User: The target is the lysozyme inhibitor LprI-like N-terminal domain-containing protein from uncultured Sulfurovum sp.

Target sequence: MKKTITLCLALLLGTSIYALAEGGIECKEDGTQMEMNKCAYDDFLRADRELNHIYQALRRAKRENILYLRNLRKAQKAWLVYRDADLDAQFSCEGGDLRSCFGSMYGLSLNSAKAELTNQRIKILREQLEEANL

Starting nanobody, numbered sequentially like the target: QVQLVESGGGLVRTGGSLRLSCAASGSIFSILAAKWYRQAPGLQREWIATITVLGATYYASSVEGRFTGSRENEETVYLYLNNLEPEDTAVYYCEVGLRYSPNDYWGQGTQVTVSS

Here is the predicted structure of the unmutated complex.
Amino acid sequence: MKKTITLCLALLLGTSIYALAEGGIECKEDGTQMEMNKCAYDDFLRADRELNHIYQALRRAKRENILYLRNLRKAQKAWLVYRDADLDAQFSCEGGDLRSCFGSMYGLSLNSAKAELTNQRIKILREQLEEANL
Amino acid sequence: QVQLVESGGGLVRTGGSLRLSCAASGSIFSILAAKWYRQAPGLQREWIATITVLGATYYASSVEGRFTGSRENEETVYLYLNNLEPEDTAVYYCEVGLRYSPNDYWGQGTQVTVSS
Repeated sequence: MKKTITLCLALLLGTSIYALAEGGIECKEDGTQMEMNKCAYDDFLRADRELNHIYQALRRAKRENILYLRNLRKAQKAWLVYRDADLDAQFSCEGGDLRSCFGSMYGLSLNSAKAELTNQRIKILREQLEEANL
Repeated sequence: QVQLVESGGGLVRTGGSLRLSCAASGSIFSILAAKWYRQAPGLQREWIATITVLGATYYASSVEGRFTGSRENEETVYLYLNNLEPEDTAVYYCEVGLRYSPNDYWGQGTQVTVSS
């Protein structure tokens, strides 16, 4: 719990700084650009919650395999670092003003990419969970 | 200089299909997101679909299940229109954001006409 709580909270908290910037706006897919951006943010929050759920379920299913649990934690930490670093590379902006580099669709693009990468990880872990439960 | 071009419109019978394309010519930067809109005569422009940088899609309820957006490559997205109905008759527009550009770009539109 202590080791994985920090990782799970960091998963939620580490990405929530970007997510909180969108949190005051309602998702409307046919709305303003900010409302559309919020829809992608909500997709990411949903994916993040599901990833944490699947990760915790997999840890419970494998609780007797200490080596697996150690390796899974290391893999998940590395994956989180990779995901965020890859997005940082894709959304690099010299000069620091993201709006000038990416326009009004930045939030939509970043959050949908983060959600998609997170969904891919969910698929991988869900397959392992399904195997563990057989 | 970036030019955004929609194409693939035309006349089709009810139940028919079309593939619209939206291409950002003159740019080496990838499309971050593309949004499809349509405007029928006498009506306001209606959002119908969004395709994002890694291929996630969003659809208006009026077209979900019939229209499919996809990303062909870094400068081109498609909108597949299936099971077309007369009320789908409209000019279809795309709006895109590009990497490393502060601007959003619109095309001139492509006409889709669905006959009974």

Every structure and binding verdict here comes from computation rather than experiment.

In which direction does the binder mutation L32F push binding?

Advisor: Downward, by prediction, so the starting design remains the incumbent. In CDR1, either side chain rests against target F91, F102 and S109. The ring finds no new partner, and its bulk may shift the fit: binder T50 gains target L108, but binder L54 and E95 lose target L117 and M105, respectively.

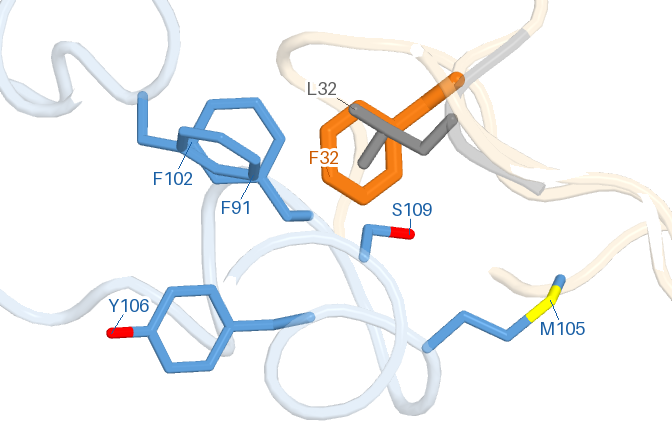
L32F, with the old side chain gray, the new one orange, and target F91, F102, M105, Y106 and S109 blue. In every panel, a dashed line is a polar contact in that particular model; some don't hold up in repeat predictions, and the text doesn't count them.

User: Any binding penalty from R99K?

Advisor: None; it's a predicted bonus, and this mutant becomes the incumbent. Like arginine, lysine at this CDR3 position hydrogen-bonds to the backbone of target Q90. Binder Y58 leaves target E29, while the backbone of binder L32 gains a hydrogen bond to target S109, which may explain the improvement.

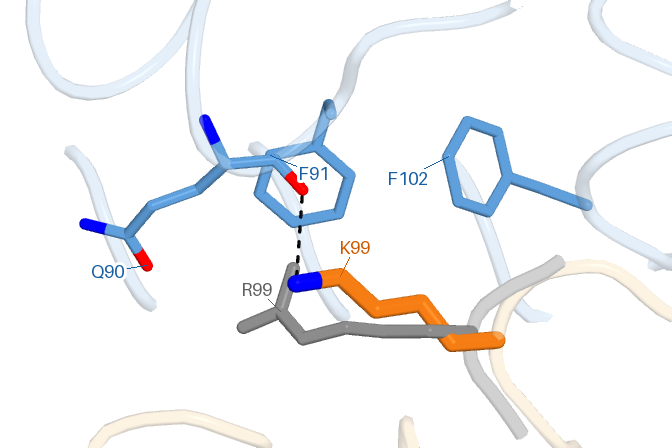
R99K beside target Q90, F91 and F102.

User: Does L98P cost us anything in binding?

Advisor: Yes, modelled binding drops. Both residues merely graze the target, but their CDR3 neighbours Y100 and P102 lose their packing against target F102 and S100. Proline's constrained backbone probably reshapes the loop.

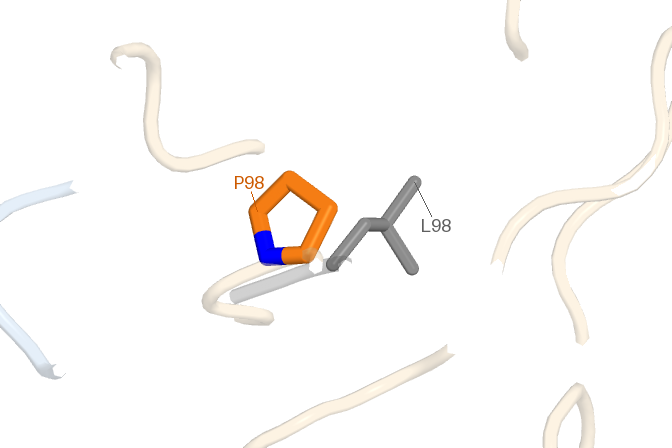
L98P, with no target residue near enough to draw.

User: Would K35Y+E95A bind less well than the incumbent?

Advisor: Yes, far less well by prediction, and no reliable bound structure emerges. In the incumbent, K35 in CDR1 hydrogen-bonds to target Q33 and lies along target M36 and M105, while E95 in CDR3 also meets that M105. A rigid ring may not reproduce lysine's reach, and alanine may leave a gap, but either mutation could be responsible.

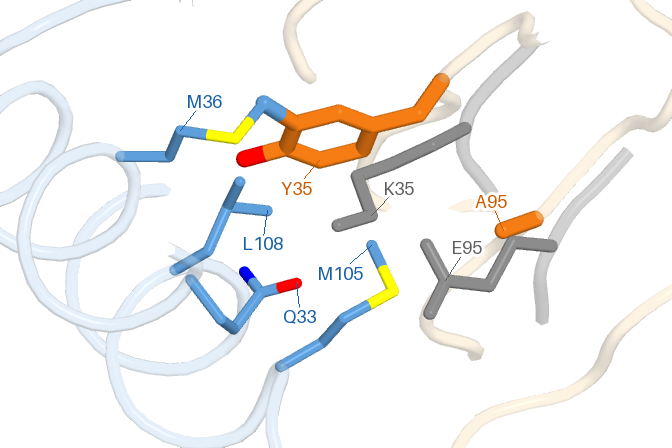
K35Y+E95A with target Q33, M36, M105 and L108.

User: How does L32F+V53F fare against the incumbent?

Advisor: It is predicted to fare far worse. Binder F32 keeps leucine's partners, and F53 in CDR2 reaches target F91 and A113 as well as S109, which valine already meets. The added contacts don't explain the drop.

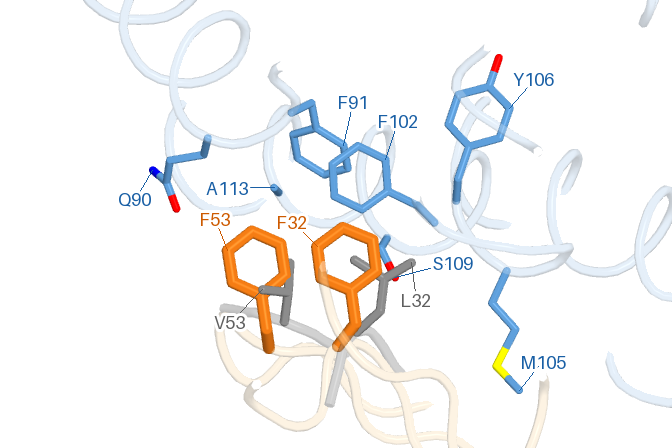
L32F+V53F among target F91, F102, S109 and A113.

User: Which way does T52M+L98S move binding?

Advisor: Sharply downward in the model, which cannot place this mutant with confidence. Binder T52, in CDR2, sits against target L108 and S112 and hydrogen-bonds to the latter, whereas binder L98 only brushes target C101. Methionine may be too long for threonine's spot, though the mutations aren't tested separately.

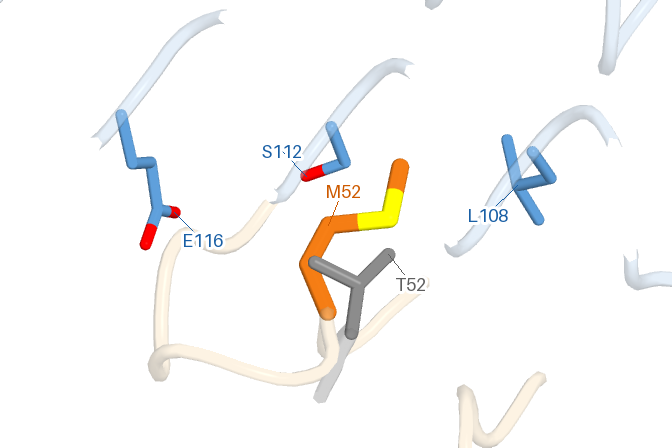
T52M near target L108, S112 and E116.

User: Is there a binding penalty for L32Y+L98M?

Advisor: No, a computed gain, and both mutations join R99K in the incumbent. Binder Y32 exchanges target F91 for M105, keeps F102 and S109, and adds a hydrogen bond to the backbone of target G103. Binder M98 still only skims target C101. Since phenylalanine at 32 fares worse than leucine, tyrosine's hydroxyl is a plausible source of the gain, but M98 may contribute.

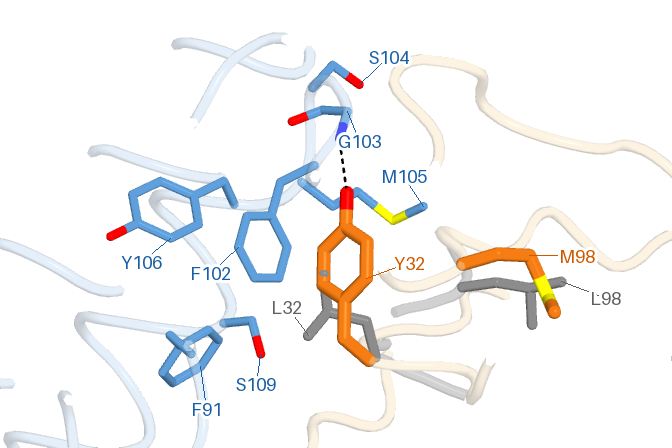
L32Y+L98M with target F91, F102, G103, M105 and S109.

User: Does Y32T cost any binding?

Advisor: Yes, the predicted loss is large, with no dependable binding arrangement. Threonine has a hydroxyl too, but is presumably too short to cover target F102 and M105 or reach the backbone of target G103 as tyrosine does.

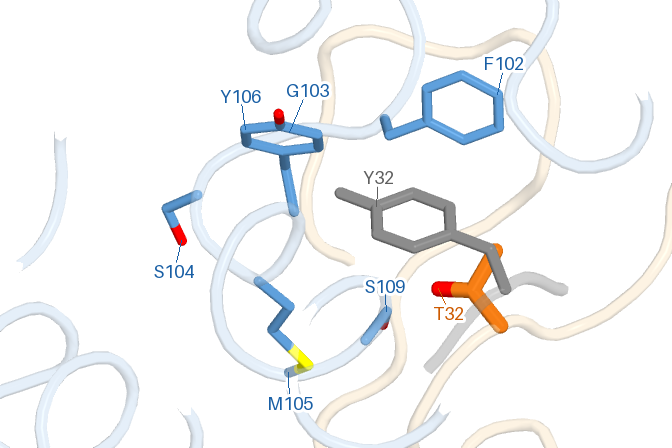
Y32T facing target F102, G103, M105 and S109.

User: Would Y32W+D104R bind more weakly than the incumbent?

Advisor: Yes, it is expected to bind much more weakly, and its placement is uncertain. Tryptophan is bulkier than tyrosine and lacks its hydroxyl. Binder D104, in CDR3, hydrogen-bonds to both the backbone and side chain of target S104, a role that long, positive arginine seems ill suited to. Either change could do the damage.

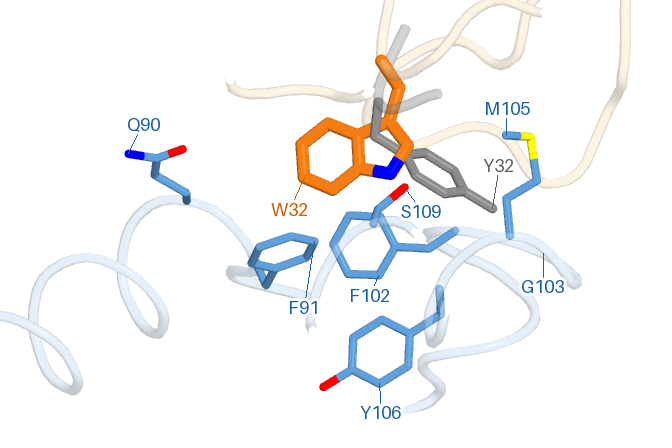
Y32W amid target F91, F102, G103, M105 and S109.

User: How does G97F compare with the incumbent?

Advisor: It fares worse in the prediction. The new CDR3 ring presses on target M105, which glycine hardly reaches. However, binder K35 loses target M36, and binder Y32 trades its hydrogen bonds with target G103 and S109 for ones to the backbone of target F102 and Y106. Filling this space appears to displace useful neighbours.

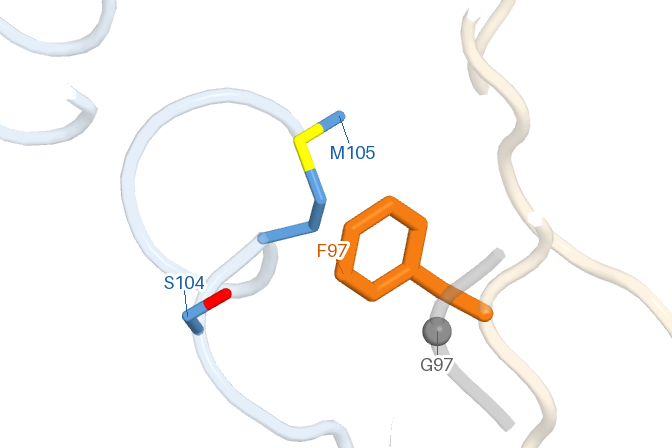
G97F next to target S104 and M105.

User: In which direction does T52D+S101T push binding?

Advisor: Steeply downward, as modelled, leaving no trustworthy complex. In the incumbent, binder T52 touches target S109 and hydrogen-bonds to target S112, while S101 in CDR3 pairs backbone to backbone with target C101. Burying aspartate's charge could be costly, or threonine's branch could strain that pairing.

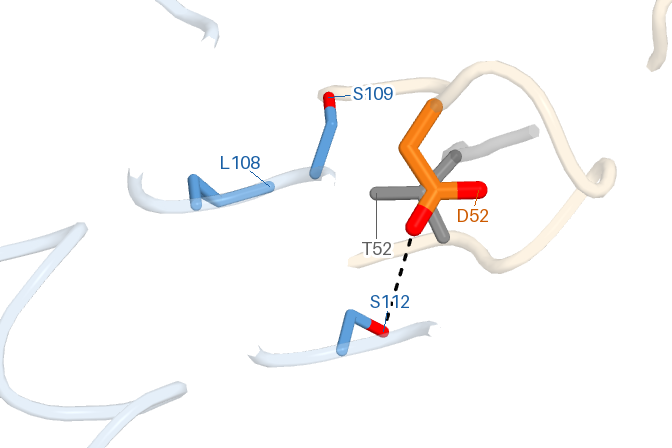
T52D beside target L108, S109 and S112.

User: Any penalty from V53S+G97T?

Advisor: Yes, a heavy predicted one, with no convincing docked position. Binder V53 only brushes target Q90 and S109, and binder G97 scarcely meets target M105, so direct contacts explain little. Together with G97F, the result hints that position 97 needs glycine's small size or flexibility.

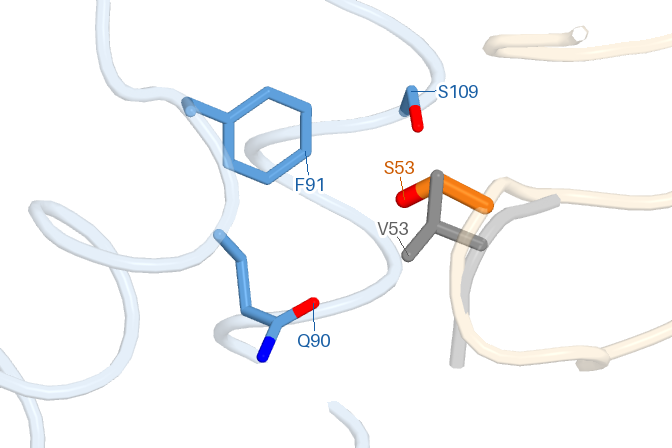
V53S laid onto the earlier design's pose, with target Q90, F91 and S109.

User: Does T52V+A56G cost us binding?

Advisor: No, it gains predicted binding and becomes the incumbent. Valine resembles threonine in shape but is nonpolar: binder V52 gives up the hydrogen bond to target S112 and nestles against target L108, S109 and S112. Also in CDR2, position 56 trades alanine's contact with target E116 for a backbone hydrogen bond to target S112, which binder Y58 now bonds to as well. The mutations may cooperate, one supplying packing and the other a replacement polar partner.

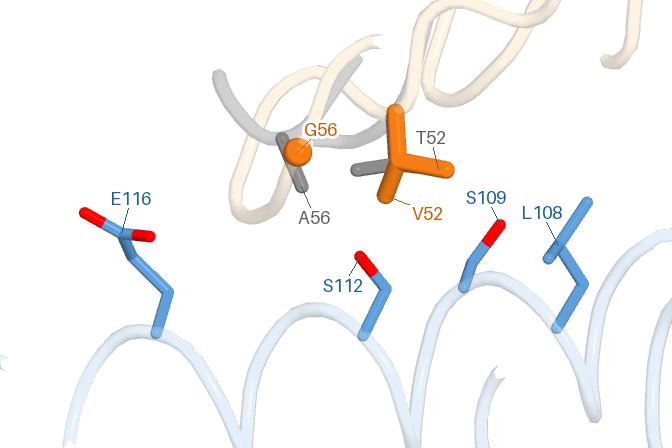
T52V+A56G with target L108, S109, S112 and E116.

User: Would L54G+S101Q bind less well than the incumbent?

Advisor: Yes, less well by computation. Binder L54, in CDR2, leans on target Q90 and F91, and glycine leaves only glancing contacts. Binder Q101 preserves the backbone pairing with target C101, but binder D104 loses part of its hold on target S104. Either loss could matter.

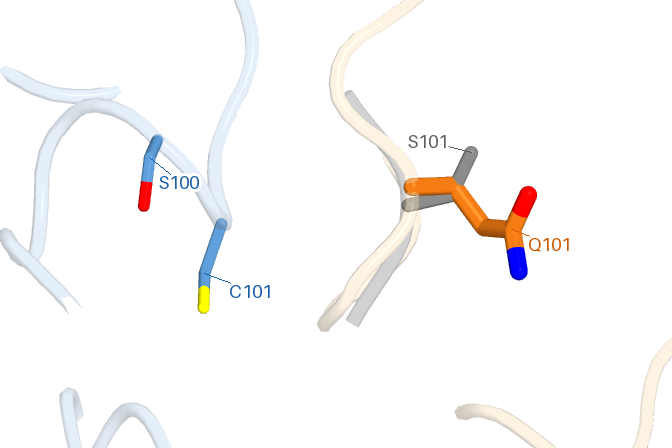
S101Q alongside target S100 and C101.

User: How does K35V+K99L fare by comparison?

Advisor: Far worse than the incumbent, according to the prediction. Binder V35 still meets target M36 and M105 but cannot hydrogen-bond to target Q33. Binder L99 settles against target F102, which lysine only grazes in the incumbent, while binder W47 and P102 lose target M36 and S100. Both mutants that replace K35 fare badly, suggesting its polar tip matters, though each carries a second mutation.

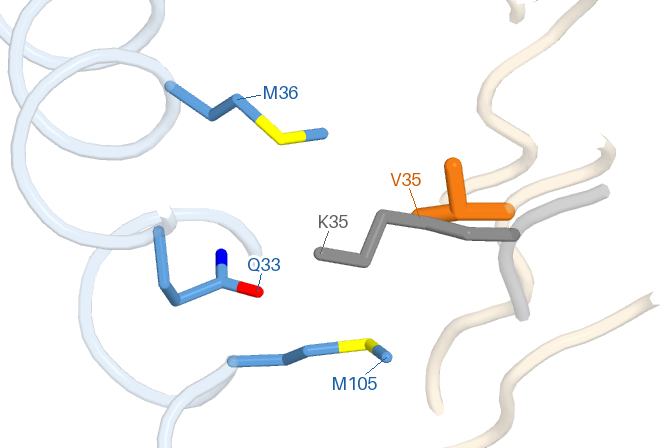
K35V near target Q33, M36 and M105.

User: Which design is best overall?

Advisor: The one carrying L32Y+T52V+A56G+L98M+R99K. It is predicted to bind far better than the start, with a confidently modelled interface.

Final sequence: QVQLVESGGGLVRTGGSLRLSCAASGSIFSIYAAKWYRQAPGLQREWIATIVVLGGTYYASSVEGRFTGSRENEETVYLYLNNLEPEDTAVYYCEVGMKYSPNDYWGQGTQVTVSS

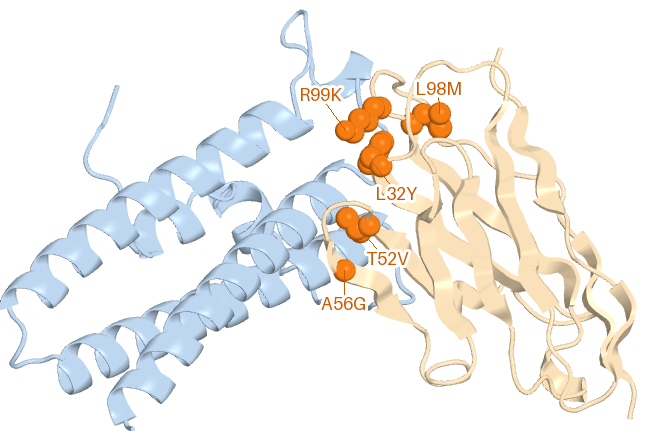
The whole final complex, with the target pale blue, the binder pale orange, and side chains that differ from the start as orange spheres.

User: What does this target want from a binder?

Advisor: In CDR1, the predictions favor side chains that combine packing with a polar tip. Tyrosine at 32 covers target F102, M105 and S109 and bonds to the backbone of target G103, while lysine at 35 spans target M36 and M105 to reach target Q33. Small binder A33 also meets target M105, and framework W47 lays its ring on target E29, D30 and M36.

In CDR2, they favor compact valine at 52 together with glycine at 56, leaving binder G56 and Y58 to hydrogen-bond to target S112. Hydrophobic leucine at 54 covers target Q90 and F91.

In CDR3, they favor preserving the backbone pairing of binder Y100 and S101 with target C101, binder P102 against target S100, and binder D104's bonds to target S104. Lysine is preferred to arginine at 99, despite little direct contact in the final design.

The predictions argue against phenylalanine or threonine at 32, phenylalanine at 97 and proline at 98. Less certainly, since the evidence comes from paired mutations, they discourage replacing binder K35 or D104, or putting a long or charged side chain at 52.